# Mutational analysis of a minibinder against YhgF

An arginine on a strand of YhgF, a protein from Bacillota, plays a double role at the site examined here: it lies against an aromatic ring of the binder while pairing with one of its acidic side chains. The binder has 84 residues and three helices. Nothing was measured in the laboratory: every structure is a prediction, and every effect is judged by computation.

Target sequence: MNIGVPTLTDIIEELKKPGRDPRDEMPKPILRSDVMKMEDLKVGMKLTGTVRNVVDFGAFVDIGVKQDGLVHLSEMSDKFIKNPMEVVEVGDIVNVTIISIDIDRQRIGLTMKTGKDSKK

Starting binder sequence: SRAAYLFYLYYRYLIESIYLLIRTNREEFERARSREIREDFMELLDEFVETVENAEYMDPEDAAIDLMWLHHSLMMLLEEVRNQ

Backbone model:
């Protein structure tokens, strides 16, 4: 890693310092969008999403709620792949199915696998 | 083991990346016009601090996954700030 990065203890202490509170000096915010809430999502739900980011262990996908979902590398293809970039790029439209929801941590697990297609 | 060492290097890289993203952009997050964005930033910051505080007691793979979620969430929030 690069020279000059502080220790974990230093990181923690720096981040706990409070920031400025500008509430009284700004116009009222009006940029809140109306989006589907995570409470409306269910495991097994099939959605179309847009790939927002590709990371070493998978891809984050915008599925129409505030929180993106994660497609883990193991869920990206029925074929063995080593690198998520073999399957997707940022901006791709993908079909996904919700396989887990963690409301407390605001996390959504997704799969790009179509499931069992050997039986109708 | 060698595998654990490689995960430690990757997880440390993620922590440093998130820290720099926060440090570089903290004022922009805190000055966001949307109260929801400011509240979301503080929640992500608290989660990151908690993850770093607990990292040595976590499975390295679980820690890395948590950090990837936090990193992504912060990047998306920064994009929201800049598009408001």
């Amino acid at each position: 890693m690069n020279i000059g990065v502080p220790t974990l203890t230093d990181i923690i202490e720096e981040l706990k310092k409070p920031g400025r509170d500008p509430r009284d000096e700004m116009p009222k915010p009006i940029l809140r969008s109306d989006v589907m809430k995570m409470e409306d999502l269910k495991v097994g739900m099939k959605l179309t999403g847009t790939v927002r980011n590709v990371v070493d262990f998978g891809a984050f996908v915008d599925i129409g709620v505030k929180q993106d979902g994660l497609v883990h590398l193991s869920e990206m293809s029925d074929k063995f792949i080593k690198n998520p970039m073999e399957v997707v790029e940022v901006g791709d439209i993908v079909n996904v199915t919700i396989i887990s929801i963690d409301i407390d941590r605001q996390r959504i697990g997704l799969t790009m696998k179509t499931g069992k297609d050997s039986k109708k | 083991s060698r595998a654990a060492y490689l995960f430690y290097l990757y997880y440390r890289y993620l922590i440093e990346s998130i820290y720099l993203l926060i440090r570089t952009n903290r004022e922009e997050f805190e000055r966001a016009r949307s109260r929801e964005i400011r509240e979301d930033f503080m929640e992500l910051l608290d989660e990151f601090v908690e993850t770093v505080e607990n990292a040595e007691y976590m499975d390295p793979e679980d820690a890395a996954i948590d950090l990837m979620w936090l990193h992504h969430s912060l990047m998306m929030l920064l994009e929201e700030v800049r598009n408001q």

In the starting model, binder helices 1 and 2 meet a target helix bearing Leu8, Ile11, Ile12 and Leu15. Binder helix 3 lies across the target strands carrying Phe60, Leu70 and that arginine, Arg107. All mutations are in the binder, and each candidate is built from and compared with the incumbent, the best design up to that point.

1. In the p.Trp69Glu variant, the predicted interaction with the target is greatly weakened. Binder Trp69, on helix 3, rests against target Phe60, Gly69, Leu70, Arg107 and Ile108. Glutamate offers this largely nonpolar patch a small charged group in place of a broad ring, which probably explains the loss. The candidate cannot be placed reliably on the target, so its new contacts are unknown.

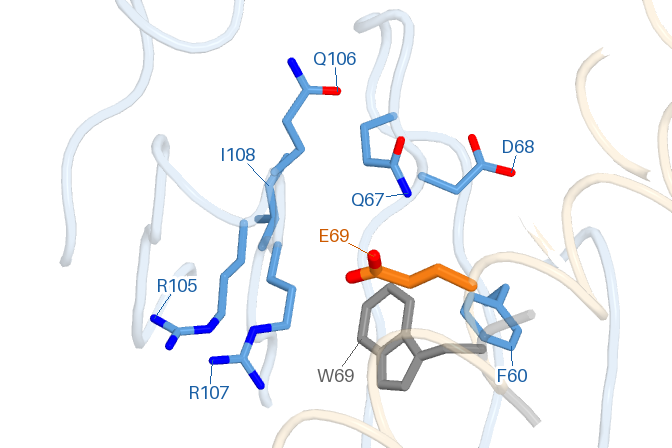
The p.Trp69Glu site near target Phe60, Arg107 and Ile108, with the old side chain in gray, the new one in orange and target residues in blue. Throughout, dashed lines are the polar contacts of just the one model drawn; the text follows the consensus of the predictions, so the two can differ.

2. For p.Glu36Asp/p.Trp69Asp, the computed effect on binding is strongly unfavorable. Binder Glu36, on helix 2, forms a salt bridge with target Lys66, and aspartate keeps the charge with less reach. Position 69 again trades its ring for an acid. No dependable complex emerges and the mutations are not separated, although candidate 1 suggests that losing the tryptophan could suffice.

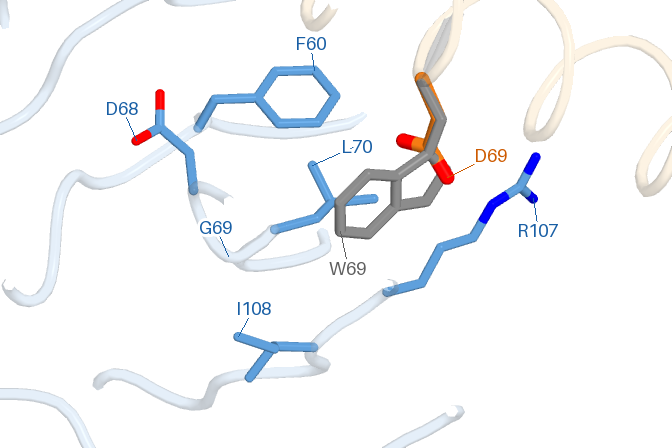
The p.Trp69Asp site, with the variant superposed on the earlier design's pose, among target Phe60, Leu70 and Arg107.

3. With p.Arg38Glu/p.Trp69Leu, predicted binding goes down sharply. Binder Arg38, on helix 2, has no consistent target partner, and the candidate's binding mode is uncertain. Leucine keeps position 69 hydrophobic but is smaller than tryptophan and lacks its flat face. Nonpolar character alone may therefore be insufficient, though the charge reversal at position 38 could also contribute.

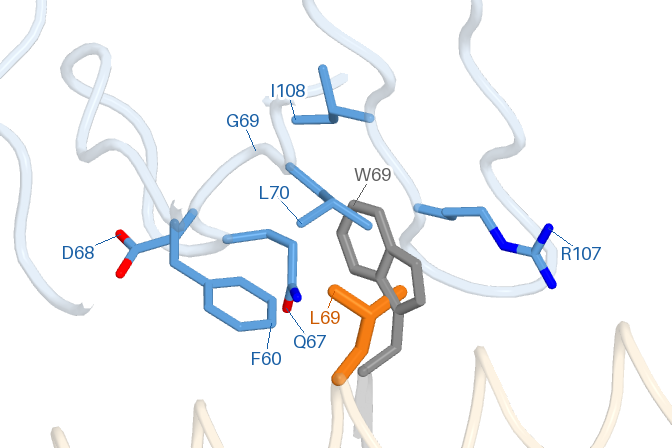
The p.Trp69Leu site with target Phe60, Gly69, Leu70 and Ile108.

4. The p.His72Asn change is predicted to hurt binding. Binder His72, a turn along helix 3 from Trp69, leans on target Phe60 and hydrogen-bonds to target Asp68. Asparagine can also donate a hydrogen bond but has no ring to lay against the phenylalanine. That explanation is tentative, since the modelled placement is unreliable.

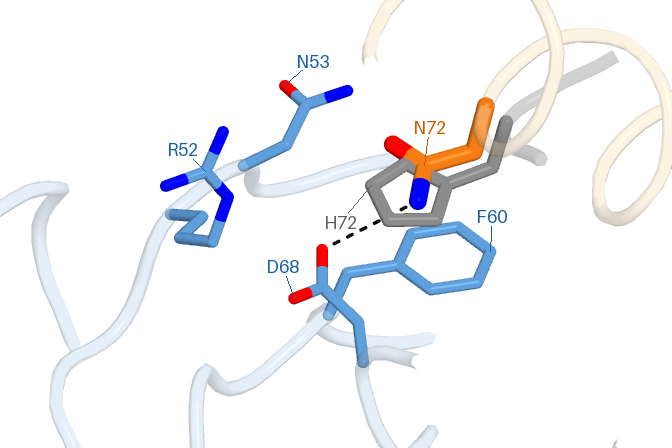
The p.His72Asn site beside target Phe60 and Asp68.

5. In the prediction, p.Arg31Ala/p.Leu45Trp appears neutral for binding. Alanine removes a positive charge on binder helix 1 that sits close to target Arg20. On helix 2, Trp45 contacts target Leu15 as the leucine does, while binder Tyr19 loses its contact with target Pro6. The mutations may each matter little or may cancel, and neither is kept.

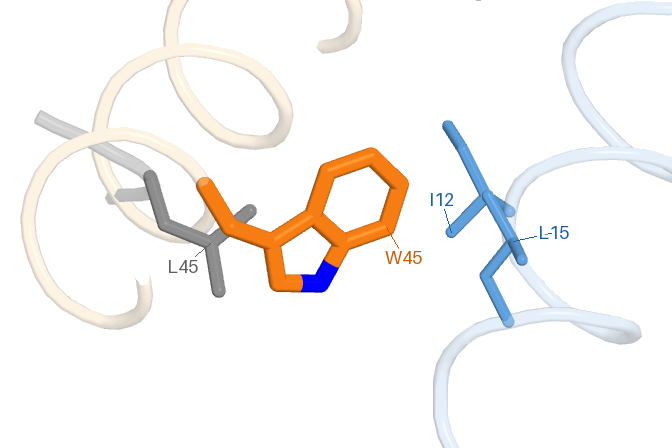
The p.Leu45Trp site facing target Ile12 and Leu15.

6. In the p.His72Tyr variant, the modelled interaction is much weaker. Tyrosine retains a ring but is longer than histidine, and the binder no longer has a well-defined position. Taken with the asparagine result, this suggests that the space by target Phe60 and Asp68 suits a compact ring with its own hydrogen-bonding nitrogen.

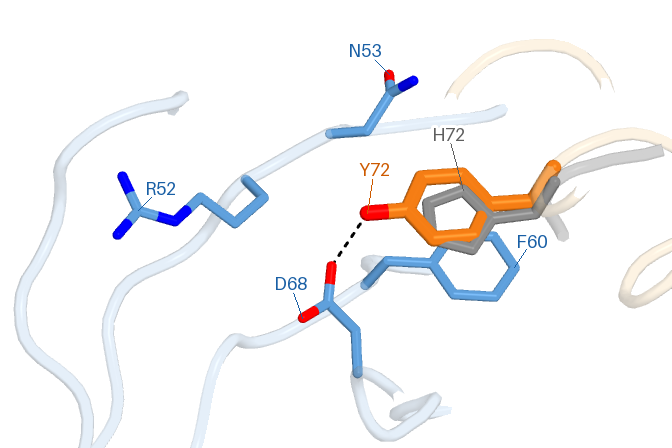
The p.His72Tyr site with target Arg52, Asn53, Phe60 and Asp68.

7. For p.Arg33Ala/p.Glu53Phe, the expected effect on binding is unfavorable. Binder Arg33 lies in a loop without a lasting target contact. Binder Glu53, on helix 2, touches target Ile12 and pairs with target Lys16. Phenylalanine cannot form that salt bridge, a plausible cost, but the new geometry is uncertain and neither mutation is tested alone.

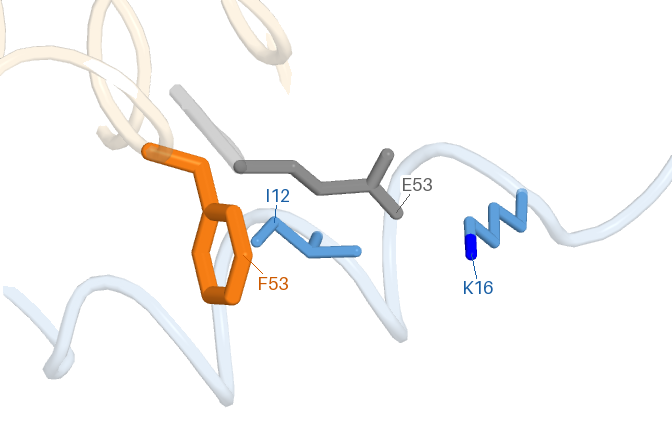
The p.Glu53Phe site, with the variant superposed on the earlier design's pose, near target Ile12 and Lys16.

8. With p.Trp69Tyr/p.Met76Tyr, computed binding goes down. Both positions lie on helix 3, where binder Met76 contacts target Arg52. The drop is smaller than in the other candidates that replace Trp69, perhaps because tyrosine preserves part of the aromatic surface facing target Phe60 and Leu70. The second mutation and the lack of a trustworthy complex limit that inference.

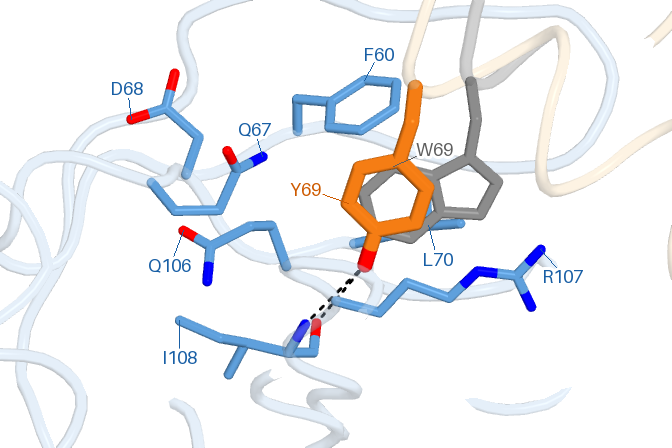
The p.Trp69Tyr site among target Phe60, Leu70, Arg107 and Ile108.

9. In the prediction, p.Glu43Arg appears to boost binding greatly. Binder Glu43, on helix 2, has no stable partner, whereas arginine lies along target Gln106 and hydrogen-bonds to it. Its greater reach and its hydrogen-bond donors probably let an idle position join the interface. This candidate replaces the starting design as the incumbent.

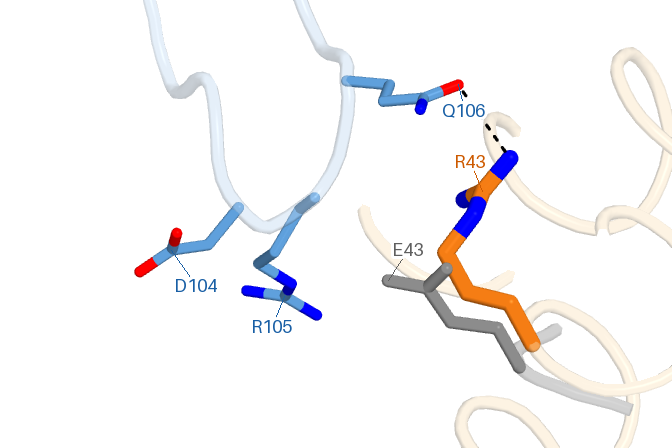
The p.Glu43Arg site beside target Asp104, Arg105 and Gln106.

10. The p.Glu47Phe change severely hurts predicted binding. In the incumbent, Glu47 on helix 2 forms a salt bridge with target Arg107. Phenylalanine only grazes target Arg105 and Arg107, and binder Arg43 loses its hold on target Gln106, although binder Trp69 gains contact with target Asp68. The acid seems to secure this part of the helix against a basic patch.

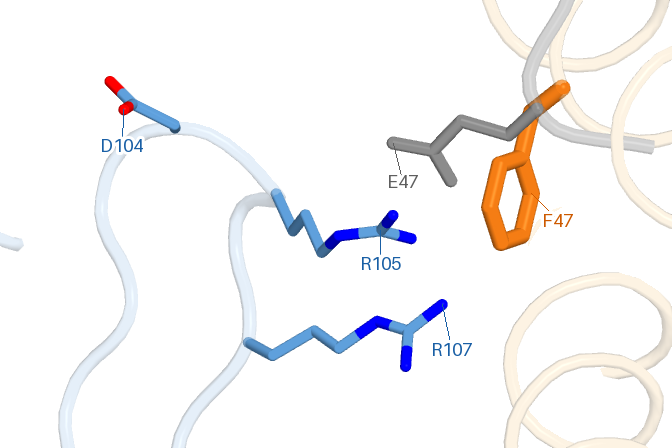
The p.Glu47Phe site with target Asp104, Arg105 and Arg107.

11. In the p.Glu39Trp/p.Leu70Val variant, the modelled interaction is strengthened. Binder Glu39, on helix 2, makes no persistent contact, while tryptophan settles against target Arg23, a residue whose flat cationic group suits an aromatic face. Binder position 70, on helix 3, only brushes target Arg107 before and after. The contacts point toward Trp39 without isolating it, and both mutations are carried forward.

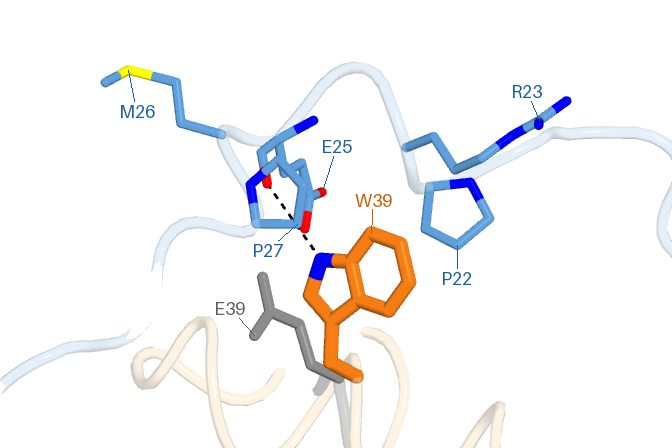
The p.Glu39Trp site near target Pro22, Arg23 and Met26.

12. For p.Phe7Ala/p.Ile15Tyr, the computed effect on binding is favorable. On helix 1, Ala7 still reaches target Phe57, and position 15 exchanges target Leu8 for target Ile11. Binder Met68 also gains contact with target Leu70. Shrinking one side chain and enlarging another may improve the binder's seating, but the gain can be assigned only to the pair. Both enter the incumbent.

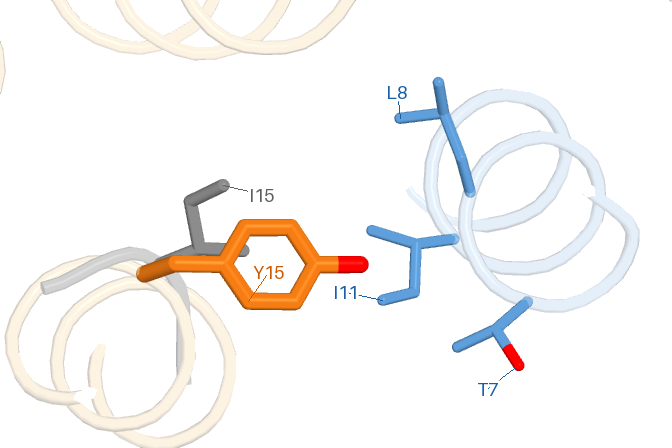
The p.Ile15Tyr site facing target Thr7, Leu8 and Ile11.

13. With p.Glu47Tyr, expected binding falls steeply. Tyrosine keeps contact with target Arg105 and hydrogen-bonds to the backbone of target Asp104, but gives up the salt bridge to target Arg107. Binder Arg43 loses its bond to the target Arg105 backbone, while binder Val49 picks up target Leu15. As with phenylalanine, new contacts apparently cannot replace the negative charge.

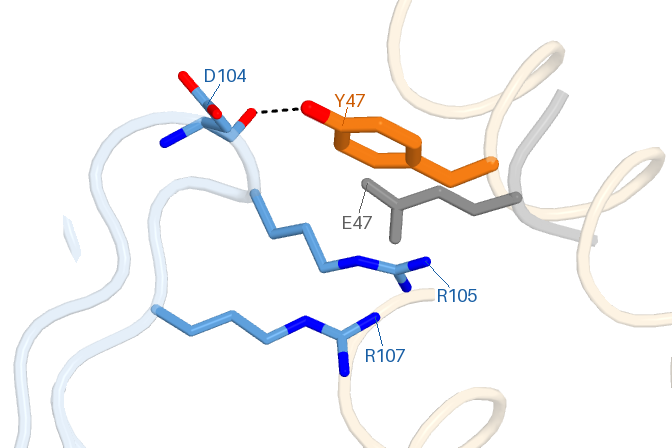
The p.Glu47Tyr site with target Asp104, Arg105 and Arg107.

14. The p.Arg31Met/p.Arg43Glu change is predicted to hurt binding. Binder position 31 has no regular partner in either form. Restoring Glu43 exchanges hydrogen bonds with target Gln106 and the Arg105 backbone for a salt bridge with target Arg23. New helix 1 contacts with target Pro6 and Glu14 do not compensate. Given candidate 9, the loss of Arg43 is the likely cause.

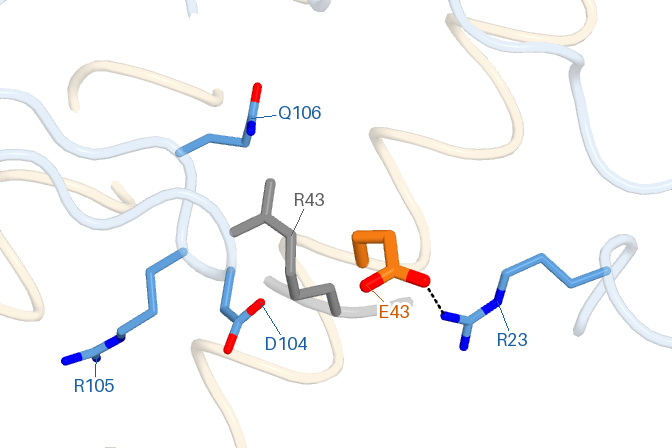
The p.Arg43Glu site near target Arg23, Arg105 and Gln106.

15. In the prediction, p.Val70Met/p.Met76Val appears to compromise binding severely. Binder position 70 remains at the fringe of target Arg107, while the shorter Val76 no longer reaches target Arg52. Binder Ala7 parts from target Phe57 and binder Glu61 from target His72, although contacts form with target Pro22 and Arg105. These scattered changes suggest a shift in seating, which either mutation could cause.

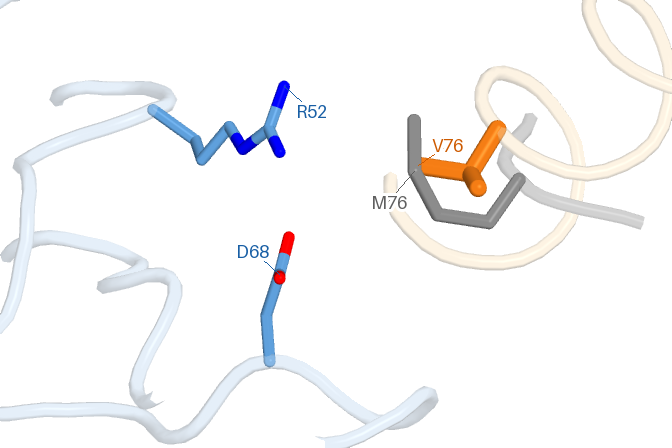
The p.Met76Val site beside target Arg52 and Asp68.

16. In the p.Asp66Ile/p.Met68Phe variant, the computed interaction is greatly weakened. On helix 3, isoleucine removes the salt bridges from binder Asp66 to target Arg105 and Arg107. Binder Phe68 keeps target Val55 and Phe57 but loses target Leu70. Binder Arg43 and Met76 also let go of target Arg105 and Arg52, respectively. Lost charge pairing and poorer fit may both contribute.

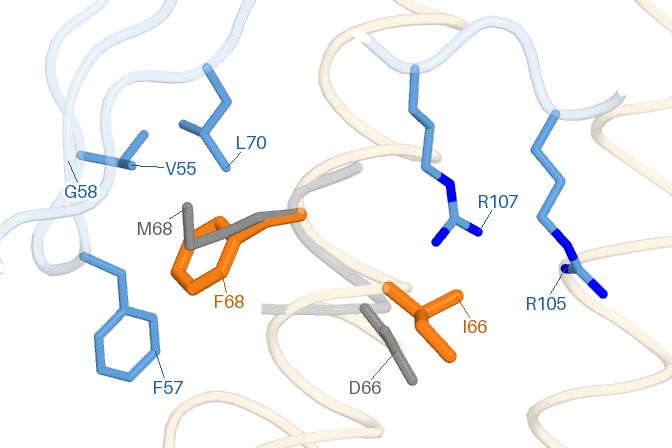
The p.Asp66Ile/p.Met68Phe sites with target Val55, Phe57, Leu70, Arg105 and Arg107.

17. For p.Met68Arg, the predicted effect on binding is strongly unfavorable. Arginine stays against target Val55 and Phe57 and adds a salt bridge with target Asp56, but loses target Leu70. Binder Ala7 and Glu61 disengage from target Phe57 and His72, respectively. The new ion pair probably cannot repay the cost of bringing a charge onto a hydrophobic surface.

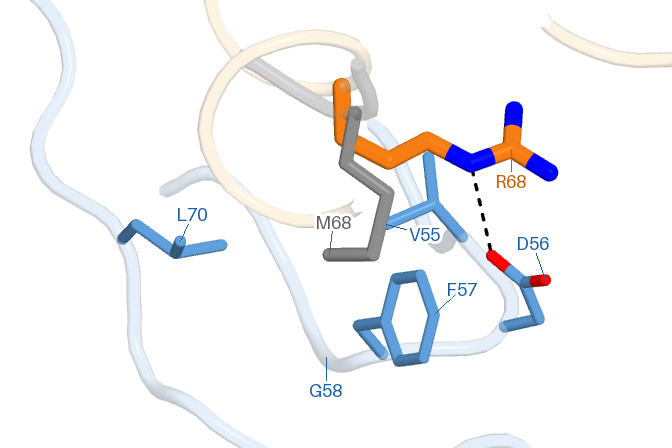
The p.Met68Arg site among target Val55, Asp56, Phe57 and Leu70.

18. With p.Arg35Val/p.His72Thr, modelled binding goes down sharply. On helix 2, Val35 only skims target Met26, against which the arginine rests. Binder Thr72 still meets target Phe60 but lacks the hydrogen bond to target Asp68. Binder Ala7 loses target Phe57, while contacts appear with target Glu14, Met26 and Pro27. The result fits the earlier preference for His72, without clearing Val35.

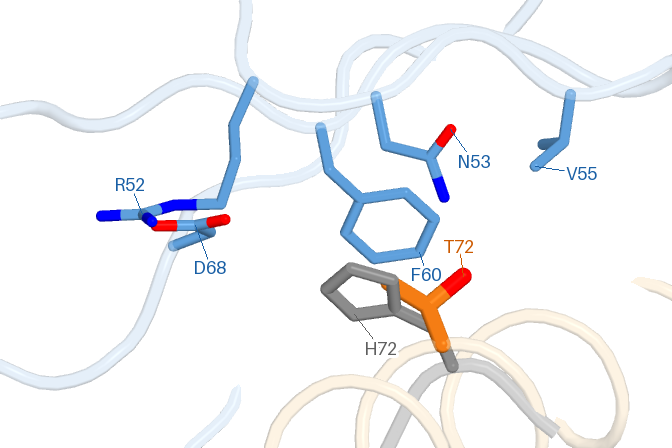
The p.His72Thr site with target Val55, Phe60 and Asp68.

19. The p.Tyr10Phe/p.Met68Ala change is expected to hurt binding. Without its hydroxyl, position 10 on helix 1 loses target Asp56 and Phe57. Binder Ala68 gives up the methionine's hydrophobic partners and makes only glancing contact with target Phe60. Gains elsewhere, including binder Ile65 against target Phe57, may soften the loss, which cannot be divided between the mutations.

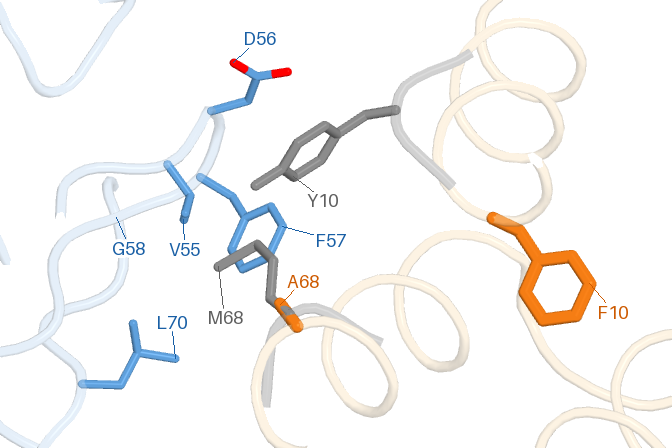
The p.Tyr10Phe/p.Met68Ala sites near target Val55, Asp56, Phe57 and Leu70.

The best design overall is candidate 12, which carries p.Phe7Ala/p.Ile15Tyr/p.Glu39Trp/p.Glu43Arg/p.Leu70Val. Its interface is modelled with confidence, and its predicted binding is far better than that of the starting design.

Final binder sequence: SRAAYLAYLYYRYLYESIYLLIRTNREEFERARSREIRWDFMRLLDEFVETVENAEYMDPEDAAIDLMWVHHSLMMLLEEVRNQ

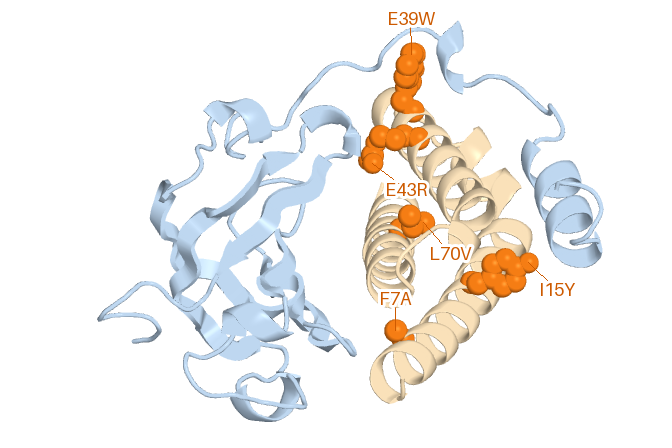
The whole final complex, with the target in pale blue, the binder in pale orange and side chains that differ from the start as orange spheres.

The predictions favor a binder anchored on the target strands by helix 3. Position 69 calls for tryptophan's broad ring against target Phe60, Leu70 and Arg107, and position 72 for histidine between target Phe60 and Asp68. A flexible, nonpolar methionine suits position 68, beside target Val55, Phe57 and Leu70. Methionine also seems preferable at binder position 76, though that evidence comes only from paired mutations.

Around this core, the models favor complementary polar groups: binder Glu47, and probably Asp66, facing target Arg105 and Arg107, and binder Arg43 reaching target Gln106. Binder Trp39 against target Arg23 and binder Tyr15 against target Ile11 accompany further predicted gains, each alongside a second mutation. The predictions disfavor acidic or smaller residues at binder position 69, aromatic rings in place of the acid at 47, a positive charge at 68, and every tested replacement of the histidine at 72. A new hydrogen bond or salt bridge is not expected to help when it costs one of these established contacts.